# Designing a minibinder against a DUF4625 protein

A phenylalanine, one of two close together in sequence, marks this site on a DUF4625 domain-containing protein from Carboxylicivirga. Around it lie strands bearing hydrophobic side chains and several glutamates.

Target sequence: MNKKIYRTTLYLIMVVGLLSGSCSKDEPGDSMAPTAVFTSPLTETVYQRGQSIIVNASFEDDNELSHVEVSIEEAQVLKGWNTPWETSEVIELSGKSQNLSAYELFGEAIPMDIKSGVYNLEFMVVDKQFNFANYNMVLTIE

Starting binder, 75 residues: QQEQQLIQQLKQLLQQNPGLDPIYIAYLFYYYRRKAKNKEVKDEIFEMMKELMRSDPEIKKGYEEFLEELRKARQ

Predicted starting complex, target first:
Amino acid sequence: MNKKIYRTTLYLIMVVGLLSGSCSKDEPGDSMAPTAVFTSPLTETVYQRGQSIIVNASFEDDNELSHVEVSIEEAQVLKGWNTPWETSEVIELSGKSQNLSAYELFGEAIPMDIKSGVYNLEFMVVDKQFNFANYNMVLTIE
Amino acid sequence: QQEQQLIQQLKQLLQQNPGLDPIYIAYLFYYYRRKAKNKEVKDEIFEMMKELMRSDPEIKKGYEEFLEELRKARQ
């Protein structure tokens, strides 16, 4: 009989709740959060439906990169018949340094049938020790 | 602070569902992190996941499986 009931998750949540301070004890051998530099997309870029969001960026970490999680969602509700665009992607990274060059985000052009408006595009860059950094772009899609 | 309620909701869901498959735990953390708009709340949610993964290899494995599922969805 496989009982997948783990109390470790509940125990750790309770302990973290009580001690909720910084993770000050993880510095021995700890590495810095990864960093990213974007040439595109930049915040406040305006796109048309049917265009592709093309990523040009470089990622670095003192130790080893793991991945970047990317998501887009509506920032401000607008009137319209169309559904807001909401999608996400995980892009694997490796080594201490990696570039994305002319990378078509989400593997597709902006769908023609989505709601126009203001969107938040978020990148979370994560290293192999789960240190992370977030980057947000506010985009307009017409 | 209204978005601190998201963290409390997530903690309560985990407490009430101790038998959740680790991949679903990863999904819950991902969902709540995307739902939060405040950067400090988003970061706190991922810090909680990070601490769980460091302490429980099955949670780390579930997160890795979740990431693979997200990657496959692009194909």

That phenylalanine is target F130, and binder K50, M53, K60 and Y63 all start against it. Each step mutates the best design so far and is compared with it. Every structure and binding effect described here is computed, not measured.

## Step 1: L70→F + R74→M

Problem: In binder helix 4, L70 packs against target V90 and R74 against target E89. What do a ring and an uncharged chain do here?

Solution: Predicted binding is about the same, and neither mutation is kept. The pose shifts, F70 spreads over target S88, E89 and V90, and M74 still meets E89. Wider contact brings no evident benefit.

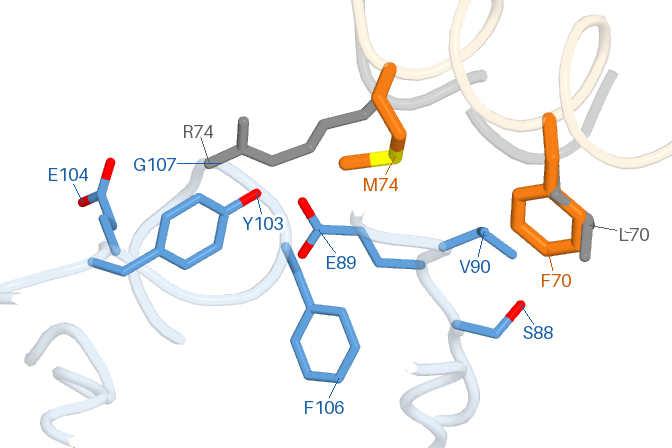
L70→F + R74→M near target S88, E89 and V90, with old side chains gray, new ones orange and target residues blue. In every panel, a dashed line is a polar contact in that particular model; the text follows the consensus of the predictions, so the two can differ.

## Step 2: L20→M + R74→Q

Problem: Binder loop residue L20 has no lasting target contact, while R74 lies against target E89. How do methionine and glutamine compare?

Solution: The pair is predicted to improve binding and is carried forward. In a shifted pose, Q74 keeps the E89 contact and hydrogen-bonds to the target S88 backbone, and binder R71 gains target V90. M20 stays free, so the amide's new bond is a plausible, though unisolated, cause.

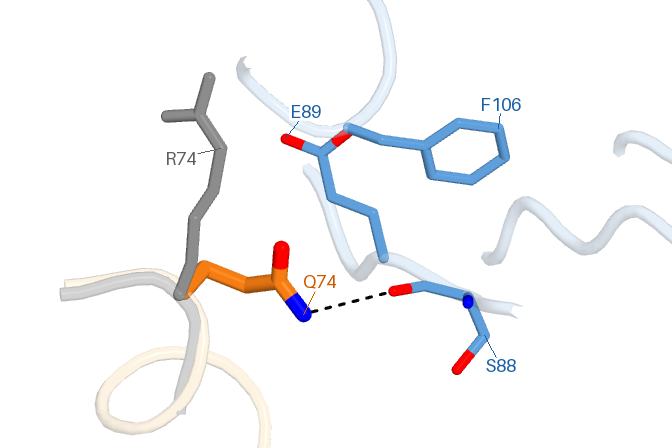
R74→Q beside target S88 and E89.

## Step 3: G19→I + K50→Y + L67→S

Problem: Binder loop residue G19 makes no steady contact. K50 in helix 3 packs on target F130 and hydrogen-bonds to N131, and L67 in helix 4 touches target H67 and V90. What follows from changing all three?

Solution: A large predicted loss, with no reliable pose, so the set is dropped. Serine offers little hydrophobic surface, tyrosine may not reproduce lysine's bond, and isoleucine could strain the loop.

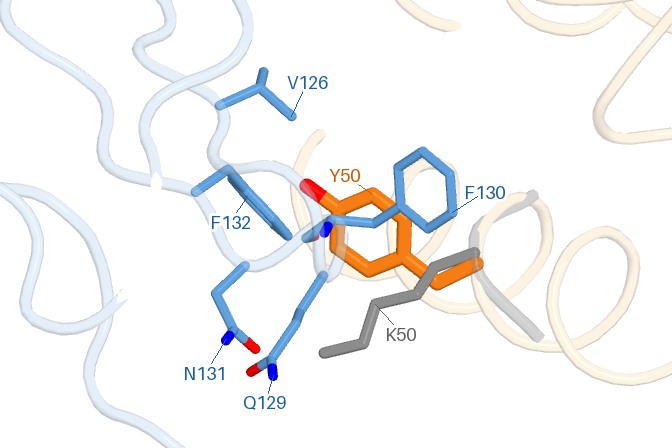
K50→Y overlaid on the earlier pose, near target F130, N131 and F132.

## Step 4: Y27→L + R34→L

Problem: In binder helix 2, Y27 has no regular target partner and R34 forms a salt bridge with target E86. What happens with leucine at both?

Solution: The variant scores level with the best design so far and is not adopted. The pose moves, L27 stays free, and L34 only grazes target S71, E73 and S88. The salt bridge appears dispensable.

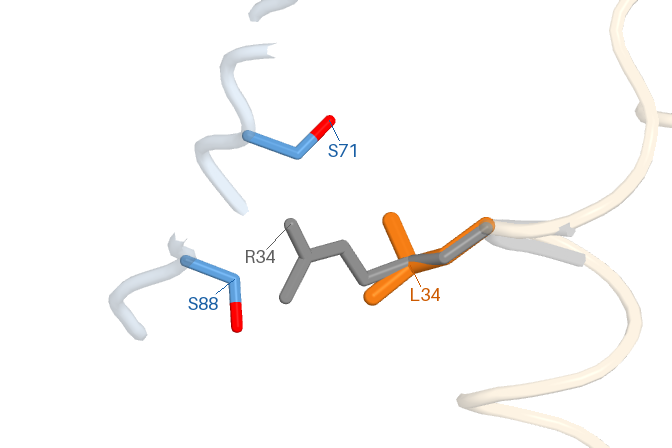
R34→L near target S71 and S88.

## Step 5: Y24→D + E47→A

Problem: Binder Y24 in helix 2 lacks steady contact, and E47 in helix 3 rests on target F132. Does their size matter?

Solution: Expected affinity hardly changes, and both mutations are left behind. D24 is unengaged, A47 just brushes F132, and in the shifted pose binder R33 loses a salt bridge to target E122. Position 47 seems not to need a long side chain.

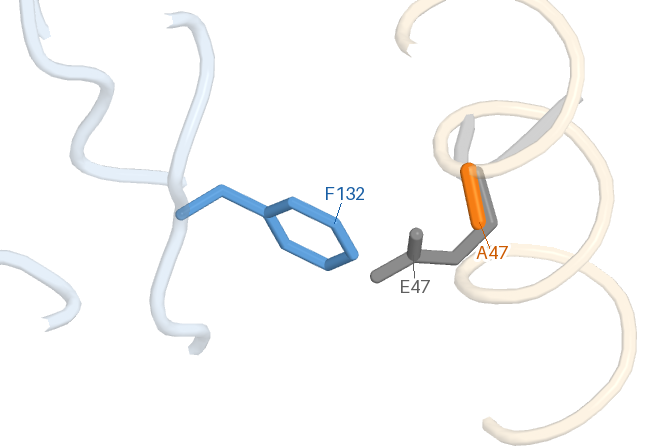
E47→A beside target F132.

## Step 6: K37→Y + K50→Q

Problem: Binder loop residue K37 pairs with target E73, while K50 meets target F130 and N131. What is the effect of replacing both lysines?

Solution: This is predicted to impair binding and is discarded. No trustworthy pose emerges. Tyrosine cannot form the salt bridge, and glutamine is shorter than lysine. Both variants at 50 coincide with losses, though neither is tested alone.

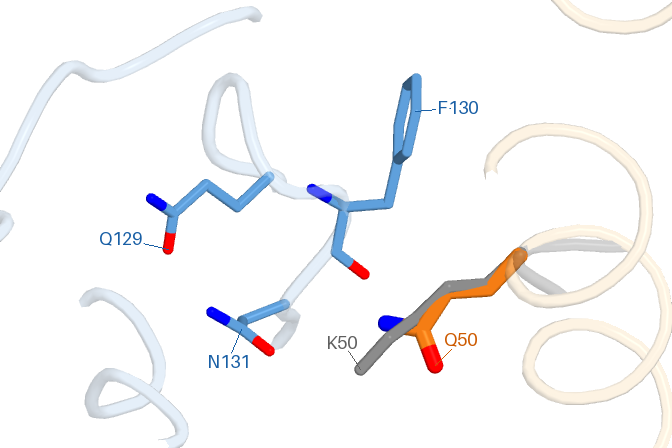
K50→Q overlaid on the earlier pose, near target Q129, F130 and N131.

## Step 7: M20→Y + D56→N

Problem: Neither M20 nor D56, both in binder loops, holds a target contact. What do a ring and a neutral amide change?

Solution: The variant scores below the best design so far and is set aside. In a shifted pose, Y20 skims target Y11 and N56 packs on target M14, while binder K11, L14 and R34 gain target L19, V15 and S88, respectively. These added contacts do not explain the loss.

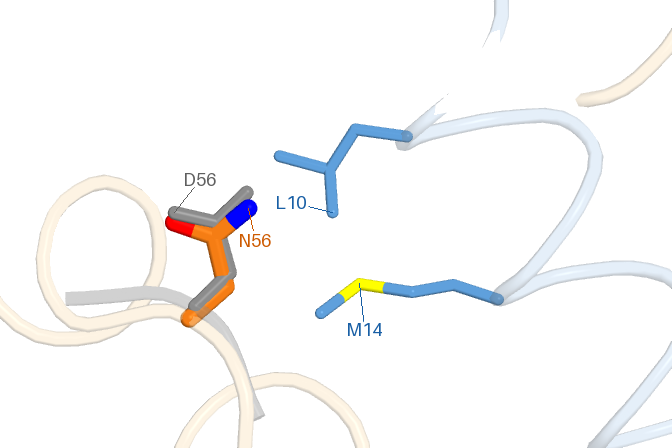
D56→N near target L10 and M14.

## Step 8: K39→Q + K42→R

Problem: In binder helix 3, K39 lightly touches target N134 and K42 forms a salt bridge with target E122. How do glutamine and arginine fare?

Solution: They are expected to enhance affinity, and both stay. Q39 hydrogen-bonds to E122 and packs on N134, while R42 bridges target E73 as well as E122. Arginine's broad charged group probably suits the neighboring glutamates, though the credit belongs to the pair.

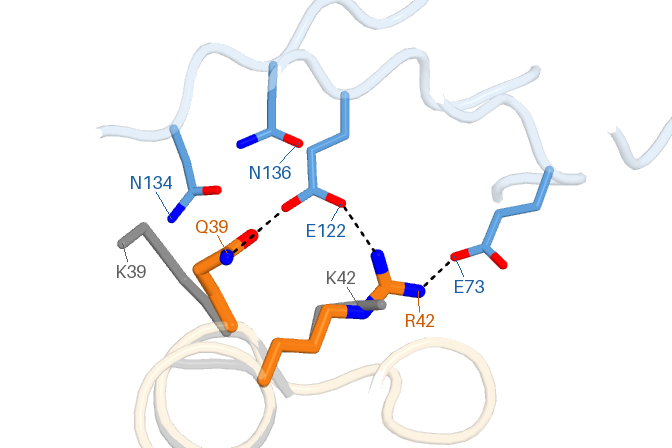
K39→Q + K42→R among target E73, E122, N134 and N136.

## Step 9: F46→L + L52→Y

Problem: In binder helix 3, F46 covers target M124, V126 and F132, while L52 has no stable target contact. What if the ring at 46 goes and one appears at 52?

Solution: The pair is expected to hurt badly and is dropped. The binder cannot be placed with confidence. Leucine may underfill the hydrophobic patch, or Y52 may disturb the binder's fold.

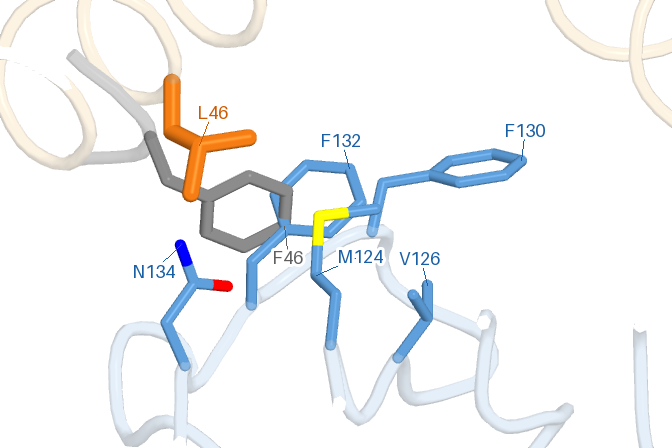
F46→L near target M124, V126 and F132.

## Step 10: L14→Y + Y63→F

Problem: Binder L14 in helix 1 has no steady partner on the target. Y63 in helix 4 packs on target H67 and F130 and hydrogen-bonds to H67. What comes of these swaps?

Solution: Predicted binding falls sharply, no dependable pose remains, and neither mutation is kept. Phenylalanine lacks the hydroxyl for the H67 bond, a likely cost, but Y14 could also upset the binder's own packing.

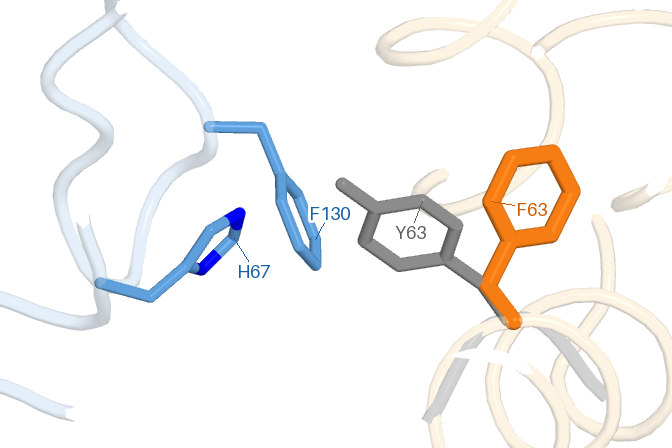
Y63→F overlaid on the earlier pose, beside target H67 and F130.

## Step 11: E51→R + E58→D

Problem: Binder E51 in helix 3 touches target L18, and E58 in helix 4 has no consistent contact. What do a charge reversal and a shorter acid do?

Solution: The prediction is essentially unchanged, so the best design so far stands. Neither new residue engages the target, although binder R33 gains a hydrogen bond to target N134. Both positions look tolerant.

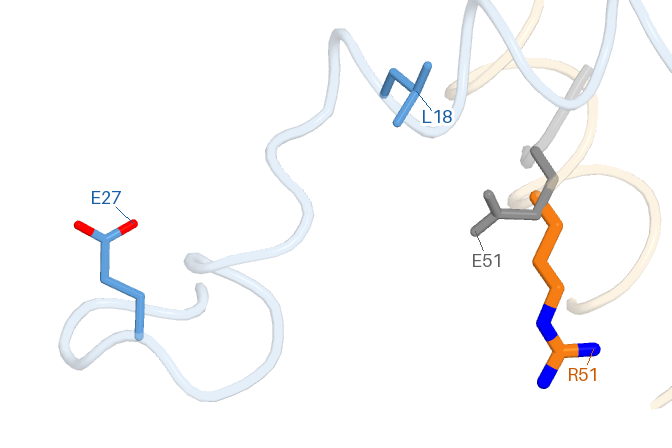
E51→R near target L18 and E27.

## Step 12: E47→S + D56→N + K60→A

Problem: Binder E47 packs on target F132, D56 grazes target Y11, and K60 in helix 4 lies against target F130. What happens when all three lose their charge?

Solution: The result is a predicted gain, and all three are retained. S47 only brushes F132, N56 packs on target M14, and A60 still reaches F130. Fewer charges beside hydrophobic surfaces may help, but N56 also appears in step 7's loss and cannot be credited alone.

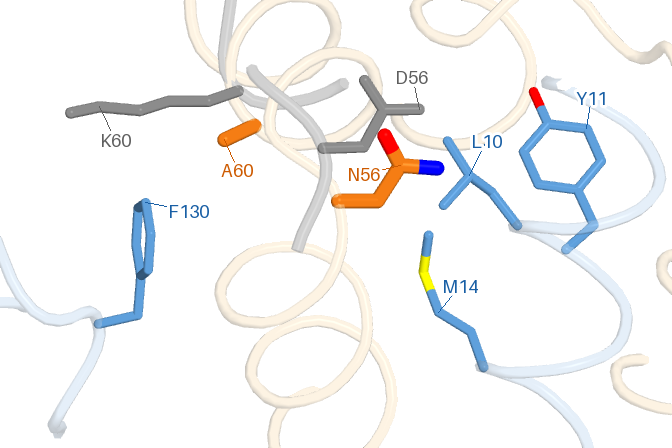
D56→N + K60→A with target L10, Y11, M14 and F130.

## Step 13: K11→F + E51→Q

Problem: Binder K11 in helix 1 now packs on target L19, and E51 on target L18. How do uncharged replacements compare?

Solution: This variant scores above the best design so far and replaces it. The pose shifts, F11 settles on target V16, Q51 grazes L19, and binder R33 loses its salt bridge to target E69. Neutral side chains may better suit this greasy target helix.

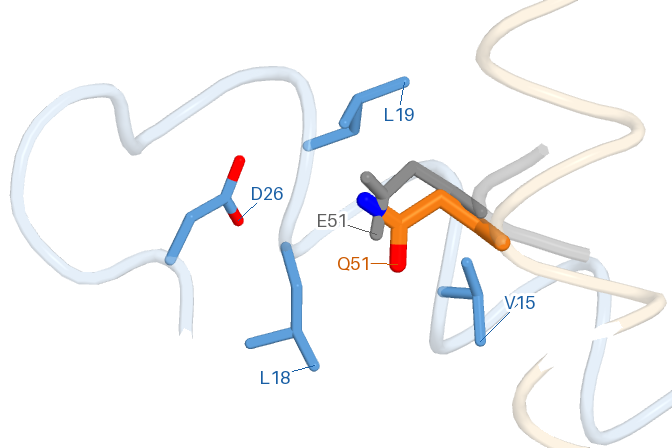
E51→Q near target V15, L18 and L19.

## Step 14: L14→R + D43→Y

Problem: Binder L14 lacks steady target contact, while D43 in helix 3 packs on target F132 and hydrogen-bonds to N134. What do larger residues do?

Solution: They are expected to reduce affinity greatly and are discarded. In a shifted pose, R14 skims target T9, L10 and L12, and Y43 touches F132 and N134 without the hydrogen bond. Binder R33 regains target E69 but loses E122, M124 and N134. Tyrosine may crowd this network, although step 10's large loss also involves replacing L14.

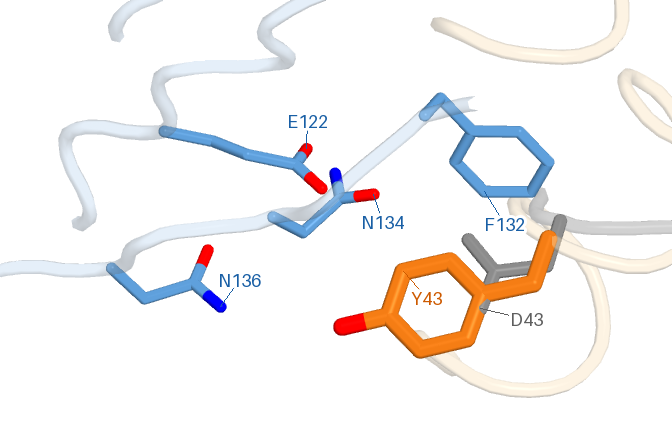
D43→Y near target E122, F132 and N134.

## Step 15: Q39→E + N56→D

Problem: Binder Q39 hydrogen-bonds to target E122 and N136, while N56 currently has no steady contact. What if both amides become acids?

Solution: The change is expected to hurt and is not kept. The pose moves, E39 barely reaches N136, and binder Q74 loses its bond to target S88. D56 gains target Y6 and a salt bridge to R7, and binder L14, P18 and M20 add contacts nearby. Repulsion between E39 and E122 plausibly outweighs these.

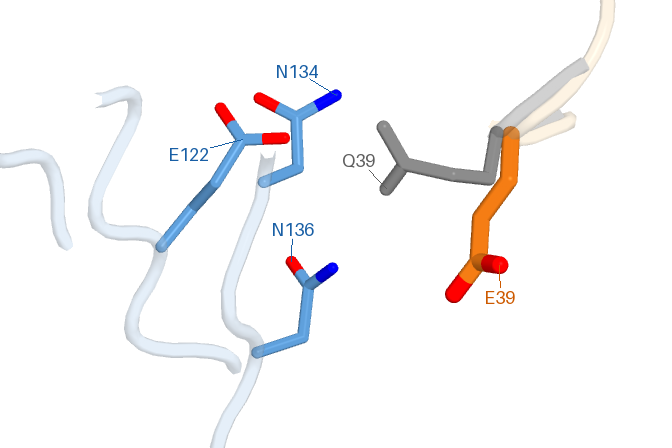
Q39→E near target E122, N134 and N136.

## Step 16: R34→N + S47→A

Problem: Binder R34 now only grazes target S71 and E73, and S47 brushes target F132. Do such light contacts matter?

Solution: A predicted loss follows, and the pair is dropped. N34 has no steady contact, while A47 still brushes F132. In the shifted pose, binder Q39 loses its bond to target N136, R42 its bridge to target E73, and K50 its packing on target N131. Since L34 and A47 were tolerated earlier, asparagine's poor helix propensity is one possible cause.

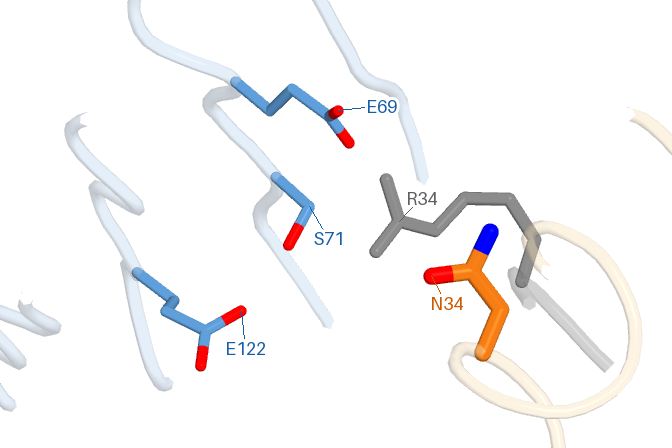
R34→N near target E69, S71 and E122.

## Step 17: I7→V + F11→G + Y24→D

Problem: In binder helix 1, F11 packs on target V16. Neither nearby I7 nor Y24 holds a target contact. What does shrinking all three do?

Solution: Predicted affinity holds about steady, and the mutations are not adopted. None of the new residues engages the target, and binder Y63 loses its packing on target F130. The ring at 11 seems unnecessary, which argues against its V16 contact explaining step 13.

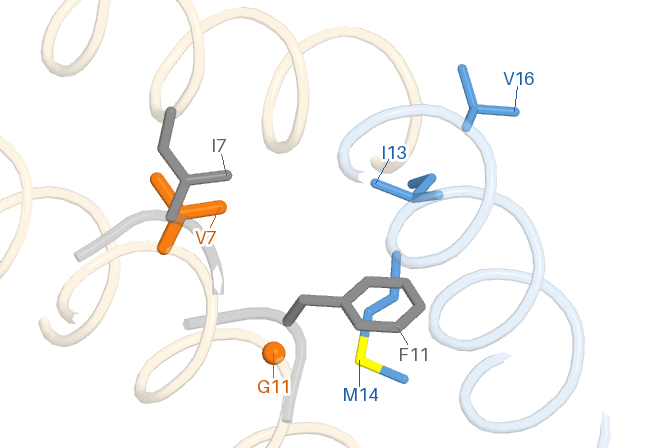
I7→V + F11→G near target I13, M14 and V16.

## Step 18: Q9→E + E44→Q + N56→D

Problem: Binder Q9 in helix 1, E44 in helix 3 and loop residue N56 all lack steady target contacts. What does exchanging acids and amides do?

Solution: The variant scores about even and is not carried forward. The pose shifts, E9 stays free, Q44 grazes target L18, and D56 bridges to target R7. Binder F11 and L14 gain target Y11, and binder P18 gains target K4. D56 is tolerated here, pointing to E39 as step 15's likelier liability.

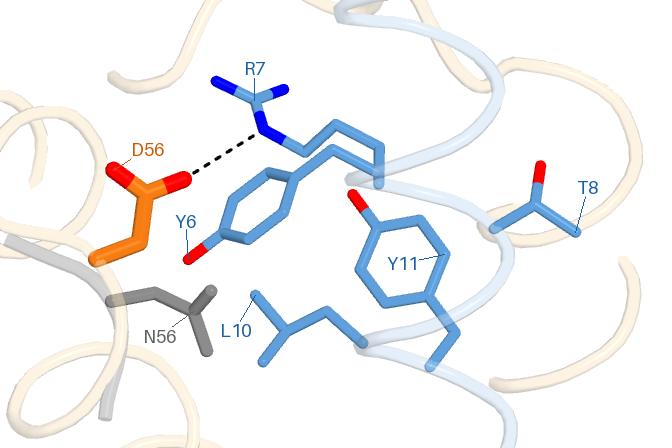
N56→D near target Y6, R7 and Y11.

## Step 19: R33→F + M53→F

Problem: Binder R33 in helix 2 forms a salt bridge with target E122, packs on M124 and hydrogen-bonds to N134. M53 in helix 3 rests on target F130. How does phenylalanine do at both?

Solution: The pair is predicted to impair binding severely, leaves no credible pose, and is dropped. F33 cannot make arginine's polar bonds, and a rigid ring at 53 may crowd F130.

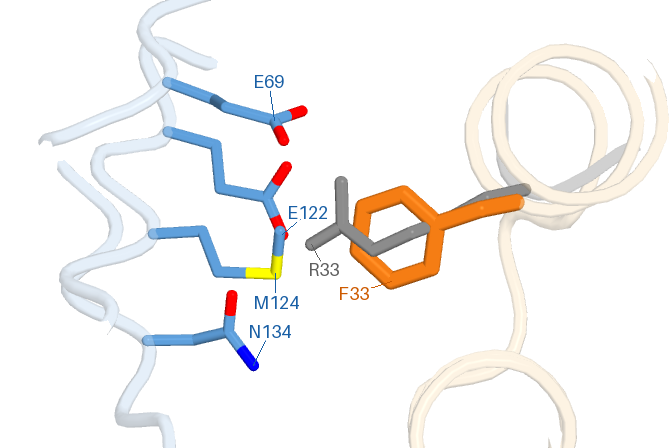
R33→F overlaid on the earlier pose, near target E69, E122, M124 and N134.

## The resulting design

The best design overall comes from step 13 and carries K11→F + L20→M + K39→Q + K42→R + E47→S + E51→Q + D56→N + K60→A + R74→Q. It is predicted to bind far better than the start, with a confidently modelled interface.

Final sequence: QQEQQLIQQLFQLLQQNPGMDPIYIAYLFYYYRRKAKNQEVRDEIFSMMKQLMRSNPEIAKGYEEFLEELRKAQQ

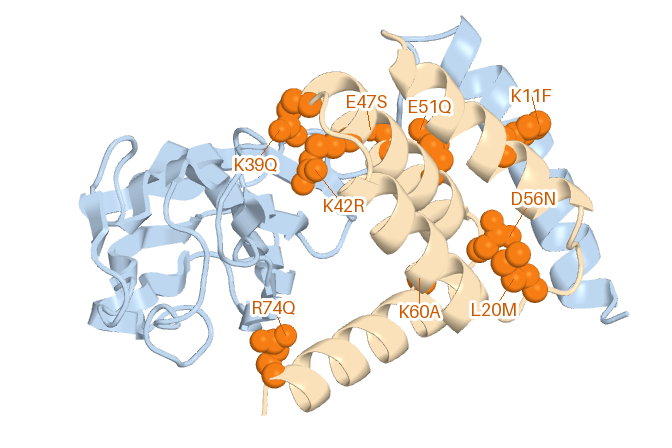
The whole final complex, with the target pale blue, the binder pale orange and side chains that differ from the start as orange spheres.

## What this target wants from a binder

The predictions favor hydrophobic cover on the target's exposed nonpolar patches. Binder F46 spans target M124, V126 and F132, while binder K50, M53, A60 and Y63 surround target F130. Binder L67, L70 and R71 cover target V90.

Around these patches, they favor well-matched polar groups. Positive binder residues R33, K37 and R42 meet target E73 and E122, with neutral Q39 alongside. Hydrogen bonds join binder D43 to target N134, binder K50 to target N131, binder Y63 to target H67, and binder Y30 and Q74 to target S88. Small residues suffice at binder positions 47 and 60.

Because mutations came in groups, the cautions are inferences. The predictions argue against an acid at 39, a smaller residue at 46, rings at 33, 43 or 53, removing the hydroxyl of Y63, and replacing K50 or L14. Extra contacts with the target's N-terminal stretch vary from pose to pose and bring no consistent predicted gain.